# Mutations in a minibinder against an actinomycete LGFP repeat protein

The binder covers a surface made of a helix, the loop that follows it and an exposed β-strand edge on an LGFP repeat-containing protein from Actinomycetes. The helix offers leucine and methionine side chains among polar neighbours, while the strand offers backbone groups for hydrogen bonding. All structures and outcomes here are computed predictions, not laboratory measurements.

Target sequence: MTAIDDKWTQVEWIGAPADAGAGAAEGPEPDGRGRSRDYQNGSIFWSPQTGAHEVHGGIRVCYARLGGTGGFLGYPVTDETGTPDGVGRYNHFEGGSVYWTPATDAHEVHGAIRDLWASMGWERSYLGYPVSDESGSPQSRYSTFQHGRITWTPSGGAVADHSQSYGDDNVGEAV

Starting binder, 69 residues: DYTSGGARAAVQSGDIVIMVYEPYDDSAEDEYNVVVFEKLPSGALKALSIDMNVPKEDLPEDVREALDQ

A model of the two together, with the target as the first chain:
Amino acid sequence: MTAIDDKWTQVEWIGAPADAGAGAAEGPEPDGRGRSRDYQNGSIFWSPQTGAHEVHGGIRVCYARLGGTGGFLGYPVTDETGTPDGVGRYNHFEGGSVYWTPATDAHEVHGAIRDLWASMGWERSYLGYPVSDESGSPQSRYSTFQHGRITWTPSGGAVADHSQSYGDDNVGEAV
Amino acid sequence: DYTSGGARAAVQSGDIVIMVYEPYDDSAEDEYNVVVFEKLPSGALKALSIDMNVPKEDLPEDVREALDQ
């Protein structure tokens, strides 16, 4: 019984192993560090360092776009988890995080920008959820959130935008 | 303001603001995330240091006092 099989028994909603072809069996990942298996409704990834974790839905699409285990995110370190406000979902990975809501779709945050955002309380910070992947030049990175931006440069480090909420034209008056 | 909505406590001295946040995971009771910011003229906050999951007893006295407010 593999760690992926053990995890599968805990996530019955993920369905049966993906039918047909090489995807029907658990196999090694190209990086040689771990293993994975595809299912009808998601995938389970495992490494000795991370254990077995599932990735599914919009976050799985984002993860694949970014190169999966072979990309900068590496292996998942959590299952997909609901955010405390009940609006979003996330997975944490070795190299970053992917957050999803119906309004923002799935976007990654990683590196020093993620470190600052996380320390401020992730999506519960005034910034809210990411609305884009990290962008910019090698010398000036940024990630955009619902209500602001974090910019990173080698000389200046991470800088959180202190701008007021864009939704000021939509906000009811406070008493 | 909006930083106070996310911060558990703050201690300011000139343009230096020490923000103290509760960690996302409740299992880390009595630990805090501490970010030292420089407040820029634009109002943006430049992170000078980030320390995650700092035990309360390891925090400076003025920070501990602010947490007890």
């Amino acid at each position: 019984m593999t760690a992926i099989d053990d995890k599968w028994t805990q996530v019955e909603w993920i369905g049966a192993p993906a039918d047909a072809g090489a995807g029907a069996a658990e196999g090694p990942e190209p990086d040689g560090r771990g293993r994975s298996r595809d299912y009808q409704n998601g995938s389970i990834f495992w490494s000795p360092q991370t254990g077995a974790h599932e990735v599914h839905g919009g976050i799985r699409v984002c993860y694949a776009r970014l190169g999966g285990t072979g990309g900068f995110l590496g292996y998942p370190v959590t299952d997909e988890t609901g955010t405390p406000d009940g609006v979003g979902r996330y997975n944490h990975f070795e190299g970053g995080s992917v957050y999803w809501t119906p309004a923002t779709d799935a976007h990654e945050v990683h590196g020093a920008i993620r470190d600052l955002w996380a320390s401020m309380g992730w999506e519960r910070s005034y910034l809210g959820y990411p609305v884009s992947d990290e962008s910019g030049s090698p010398q000036s990175r940024y990630s955009t959130f619902q209500h602001g931006r974090i910019t990173w440069t080698p000389s200046g480090g991470a800088v959180a935008d202190h701008s007021q909420s864009y939704g000021d034209d939509n906000v009811g008056e406070a008493v | 303001d909006y930083t106070s909505g996310g911060a558990r406590a703050a201690v300011q001295s000139g343009d230096i603001v020490i923000m103290v946040y509760e960690p996302y995971d409740d299992s880390a009771e009595d630990e805090y995330n501490v970010v030292v910011f420089e407040k820029l003229p634009s109002g943006a906050l430049k992170a000078l240091s980030i320390d995650m999951n700092v035990p309360k007893e390891d925090l400076p006295e003025d920070v501990r006092e602010a947490l007890d407010q």

In the starting complex, Leu45 and Ala47 of the binder's fourth strand form backbone hydrogen bonds with target Ala160 and Ala158. Binder Tyr21, Asn33, Phe37, Ala47, Ile50 and Met52 lie against the target helix, and Tyr24 reaches the adjoining loop. Each mutant is made from, and compared with, the working design, meaning the best design up to that point.

## Tyr21Leu and Tyr24Met

Replacing Tyr21 with leucine and Tyr24 with methionine makes predicted binding far weaker. Tyr21, on the binder's second strand, originally rests against target Ser119 and Met120. Loop residue Tyr24 meets target Pro84, Tyr90, Trp122, Glu123 and Arg124, and hydrogen-bonds to Glu123. The mutant cannot be placed reliably on the target. Losing a broad aromatic surface may be responsible, although the two mutations are not separated.

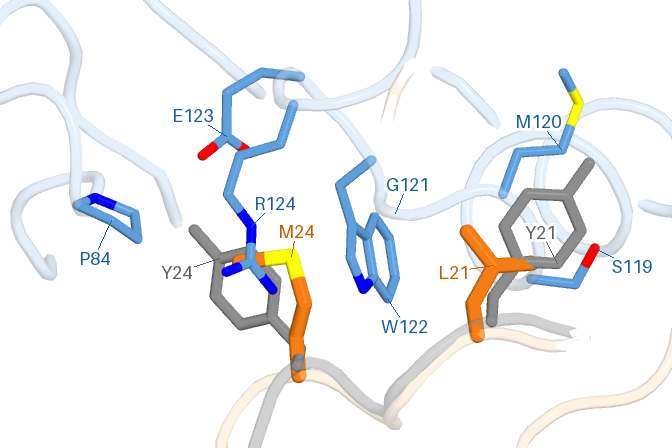
Tyr21Leu and Tyr24Met are laid onto the earlier pose, with old side chains gray, new ones orange and target residues, including Met120, Trp122 and Glu123, blue. Dashes in these pictures mark polar contacts in a single prediction; the text follows the consensus of the predictions, so the two can differ.

## Tyr2Leu and Leu40Phe

The Tyr2Leu and Leu40Phe mutant ranks lower than the working design. Tyr2, in the binder's N-terminal loop, has no persistent partner on the target, and third-strand Leu40 only grazes target Val159. After mutation, the binder's position is uncertain. Such sparse starting contacts do not explain the loss.

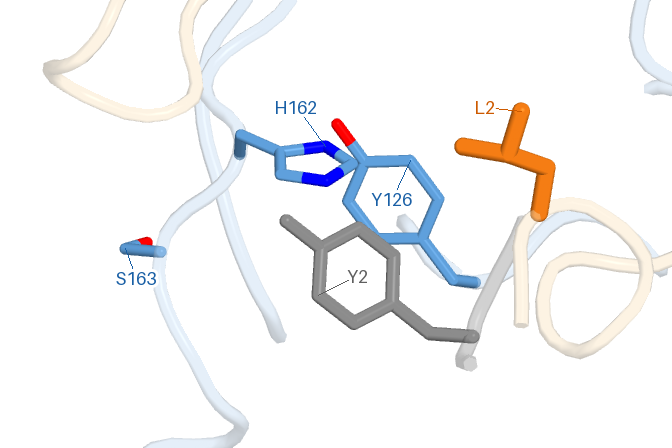
Tyr2Leu is superimposed on the earlier pose near target Tyr126, His162 and Ser163.

## Asn33Ser and Lys46Trp

With Asn33Ser and Lys46Trp, predicted affinity is much lower. In the working design, third-strand Asn33 touches target Ser119, while Lys46 lies against target Gly156 and Val159, between the two binder residues that pair with the target strand. No dependable complex emerges for the mutant. Serine may be too short to reach the helix, or the bulky indole may crowd the paired strands.

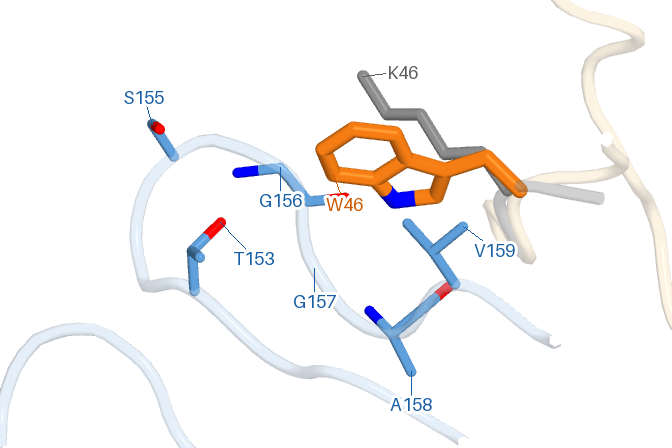
Lys46Trp is overlaid on the earlier pose beside target Gly156, Ala158 and Val159.

## Pro23Arg and Tyr24Lys

Pro23Arg together with Tyr24Lys leaves predicted binding essentially unchanged. In this binder loop, Pro23 brushes target Arg124, whereas Arg23 finds no lasting contact. Lys24 still touches Arg124 but gives up the tyrosine's other contacts, including the hydrogen bond to target Glu123, and the binder shifts. The extensive contacts of Tyr24 therefore seem dispensable, at least alongside Arg23. The starting sequence remains the working design.

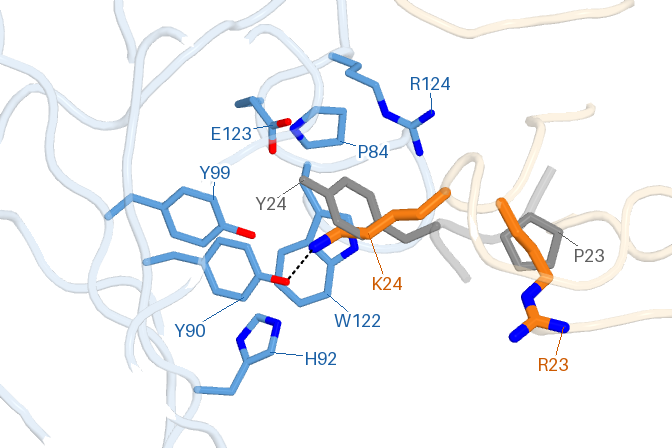
Pro23Arg and Tyr24Lys are shown with target residues including Pro84, Trp122, Glu123 and Arg124.

## Phe37Gln and Leu45Phe

Combining Phe37Gln with Leu45Phe greatly reduces predicted binding. Phe37, on the binder's third strand, normally covers target Leu116, and the Leu45 backbone pairs with target Ala160. The mutant has no well-defined placement. Polar glutamine is plausibly a poor partner for leucine, and a larger ring at position 45 could disturb the strand pairing, so either mutation may contribute.

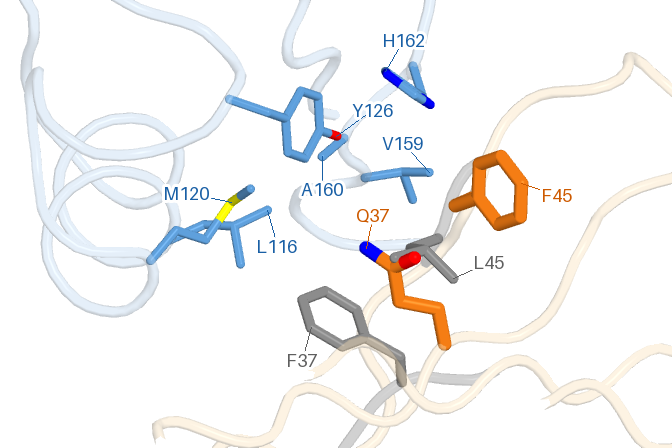
Phe37Gln and Leu45Phe appear with target Leu116, Met120, Tyr126 and Ala160.

## Tyr24Phe and Ala47Pro

The mutant carrying Tyr24Phe and Ala47Pro ranks far worse, and its binding geometry is unresolved. Binder Ala47 originally touches target Leu116 and shares a backbone hydrogen bond with target Ala158. Proline lacks an amide hydrogen and fits poorly within a β-strand, whereas phenylalanine removes only the hydroxyl of Tyr24. Since the lysine mutant tolerates a larger change at position 24, proline is the likelier cause, though it is not tested alone.

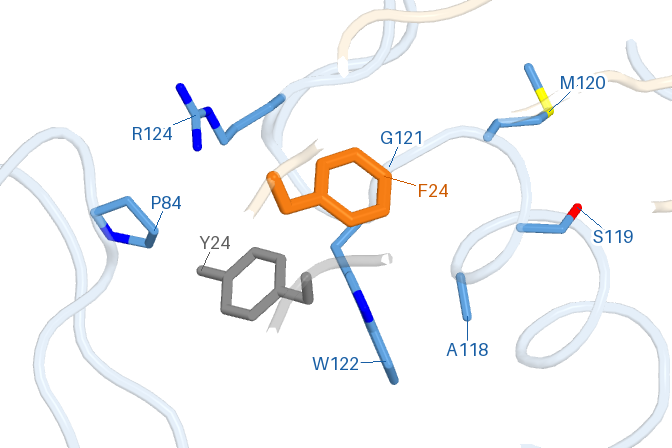
Tyr24Phe is shown near target Pro84, Trp122 and Arg124.

## Gly43Tyr and Lys46Leu

Introducing Gly43Tyr and Lys46Leu into the fourth strand gives much weaker predicted binding. Beforehand, binder Gly43 makes glancing contact with target His162, and Lys46 lies along target Gly156 and Val159. Afterwards, no reliable arrangement is found. Glycine may allow a backbone shape or close approach that tyrosine cannot, and branched leucine may fit less well than a long, flexible lysine.

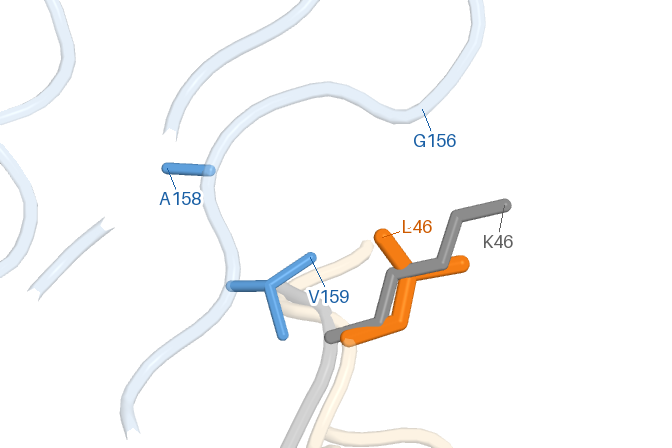
Lys46Leu is placed on the earlier pose against target Gly156, Ala158 and Val159.

## Ala10Ser and Asp26Pro

Ala10Ser and Asp26Pro together improve predicted binding. Neither position 10, in the binder's first strand, nor position 26, in a loop, holds a steady contact with the target before or after. The binder shifts, and its Tyr24 loses contact with target Tyr90. Proline might stiffen the loop, but the contacts do not account for the gain. Both mutations enter the working design.

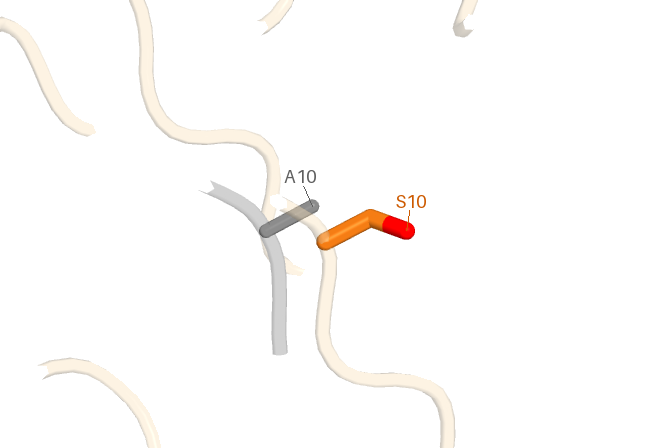
Ala10Ser is shown with no target residue close enough to be drawn.

## Tyr21Ile and Ile50Met

For Tyr21Ile with Ile50Met, predicted affinity is far lower. In the working design, Tyr21 leans on target Met120, and fourth-strand Ile50 sits against target Asp115 and Leu116. The mutant cannot be positioned with confidence. Both replacements are hydrophobic, which suggests that shape matters along this helix. The result echoes the Tyr21Leu mutant and is consistent with a need for the ring, although each carries a second mutation.

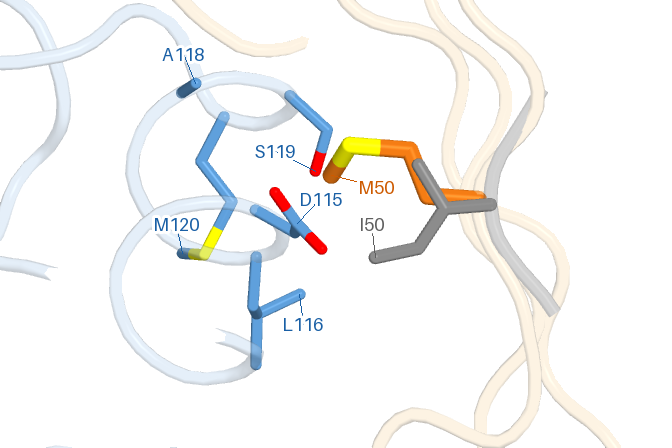
Ile50Met is laid onto the earlier pose beside target Asp115, Leu116 and Ser119.

## Thr3Phe

The single mutation Thr3Phe makes predicted binding stronger. Thr3, in the binder's N-terminal loop, has no stable target contact, but Phe3 settles against target Tyr126, Asp161 and His162. The binder shifts, and its Tyr2 now also reaches His162. The phenyl ring probably extends the interface by offering a broad nonpolar face to the target's tyrosine and histidine rings. The gain belongs to this mutation alone, and Phe3 is carried forward.

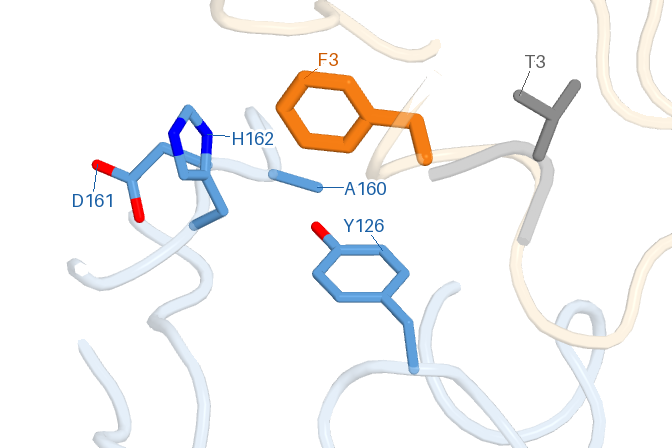
Thr3Phe is shown with target Tyr126, Asp161 and His162, with the old binder laid onto the new pose.

## Val35Leu and Phe37Tyr

Val35Leu and Phe37Tyr yield a mutant that ranks much lower. Both original side chains project from the binder's third strand onto target Leu116, and the mutant has no trustworthy binding mode. Leucine adds a carbon, while tyrosine adds a hydroxyl that is costly to bury without a partner. A large loss from such modest changes suggests a closely fitted nonpolar contact.

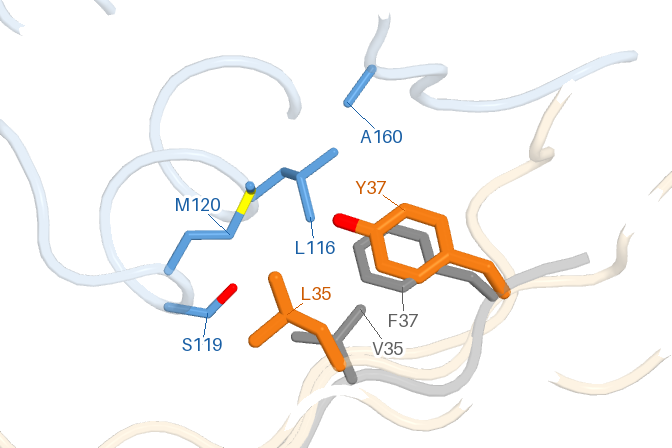
Val35Leu and Phe37Tyr are superimposed on the earlier pose near target Leu116, Ser119, Met120 and Ala160.

## Phe3Asp and Val35Ile

When Phe3Asp accompanies Val35Ile, predicted binding is sharply reduced. The working design has Phe3 against target Tyr126, Asp161 and His162, and Val35 against target Leu116, whereas the mutant's contacts cannot be assigned. Aspartate removes the ring and could bring a negative charge close to target Asp161. That is a plausible cause, but the larger isoleucine may also crowd Leu116.

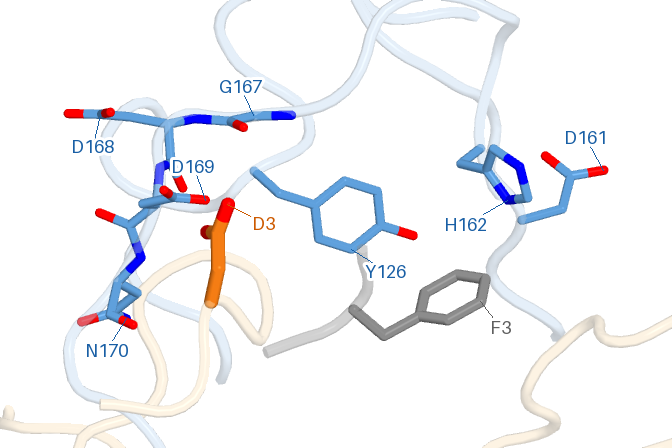
Phe3Asp is overlaid on the earlier pose with target residues including Tyr126, Asp161 and His162.

## Lys46Arg and Pro55Lys

With Lys46Arg and Pro55Lys, both in the fourth strand, predicted affinity is higher. Binder Arg46 keeps the lysine's contact with target Val159 and forms a hydrogen bond to the backbone of target Gly156, a residue that lysine only touches. Position 55 has no consistent target contact as either proline or lysine. The new bond, well suited to arginine's long reach and multiple donors, is the likelier explanation, although an indirect effect of Lys55 is possible. The working design takes both mutations.

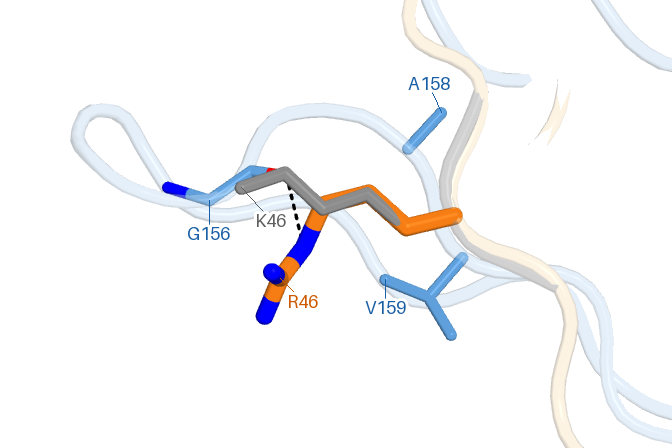
Lys46Arg is shown beside target Gly156, Ala158 and Val159.

## Ser4Thr and Ser10Ala

Ser4Thr, paired with the reversion Ser10Ala, ranks worse. Neither the loop residue at position 4 nor the first-strand residue at position 10 steadily engages the target in either design. Elsewhere, binder Leu40 loses its contact with target Val159, which suggests an indirect effect. Ser10 may be useful, but the accompanying mutation prevents that conclusion, and both serines stay.

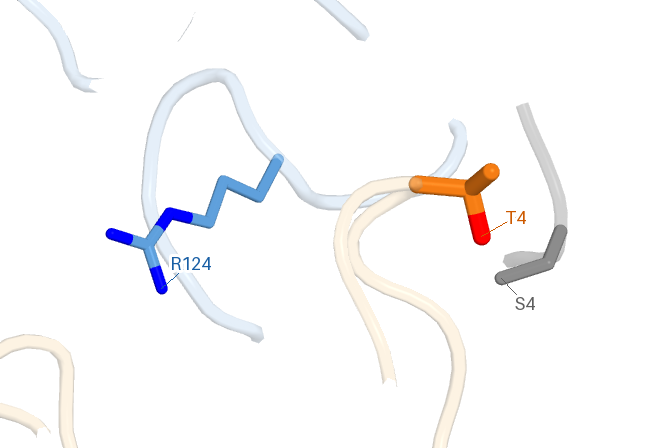
Ser4Thr is shown near target Arg124, with the old binder laid onto the new pose.

## Asn53Glu

Asn53Glu leaves predicted affinity about the same. This position on the binder's fourth strand makes no sustained target contact with either side chain, so the added charge presumably has little to act on. The mutation is not retained.

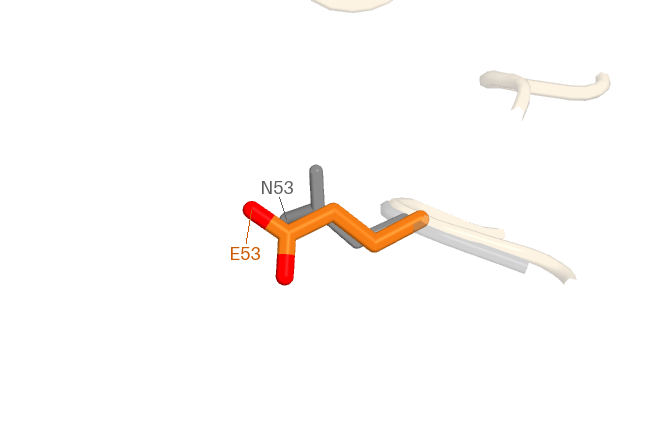
Asn53Glu is shown with no target residue within drawing distance.

## The final design and what the target favors

The best design is the one produced by the Lys46Arg and Pro55Lys mutations. It also carries Thr3Phe, Ala10Ser and Asp26Pro, ranks far higher than the starting binder, and has a confidently predicted interface.

Final binder: DYFSGGARASVQSGDIVIMVYEPYDPSAEDEYNVVVFEKLPSGALRALSIDMNVKKEDLPEDVREALDQ

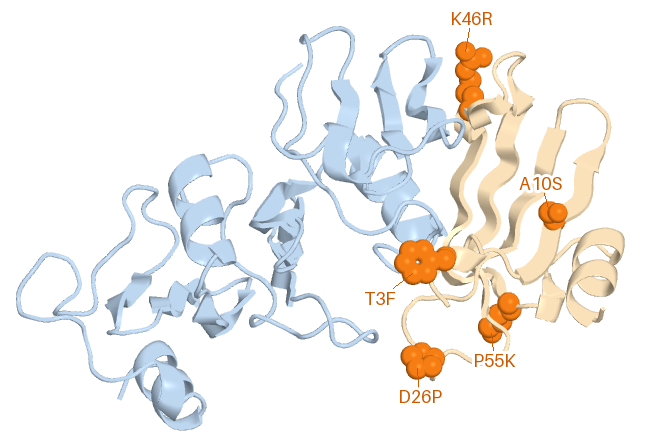
The final complex is shown with the target pale blue, the binder pale orange and the side chains that differ from the start as orange spheres.

The predictions favor a binder that pairs with the target's strand edge while covering its helix. Binder Leu45 and Ala47 supply backbone hydrogen bonds to target Ala160 and Ala158. Between them, position 46 appears to suit a long hydrogen-bond donor such as arginine. Around target Leu116, the favored binder side chains are nonpolar and closely fitted: Val35, Phe37, Ala47 and Ile50. Further along the helix, the binder's aromatic Tyr21 covers target Met120, while Asn33 and Met52 meet target Ser119, with Asn33 hydrogen-bonding to its backbone.

The best-isolated preference is for an aromatic ring at binder position 3, which on introduction contacts target Tyr126, Asp161 and His162. Those contacts are not among the steady ones in the final complex, where the same loop attaches through a backbone hydrogen bond between binder Gly5 and target Tyr126. Binder Tyr24 appears more replaceable than its many contacts suggest, and position 53 accepts a negative charge.

The changes to avoid are inferred from paired mutations, so each is tentative. The predictions disfavor proline in the pairing strand, bulky hydrophobic replacements at binder positions 43, 45 and 46, aliphatic residues at 21, a shorter side chain at 33 and an acidic one at 3. Around target Leu116, they favor keeping the existing shapes, without added bulk or polarity.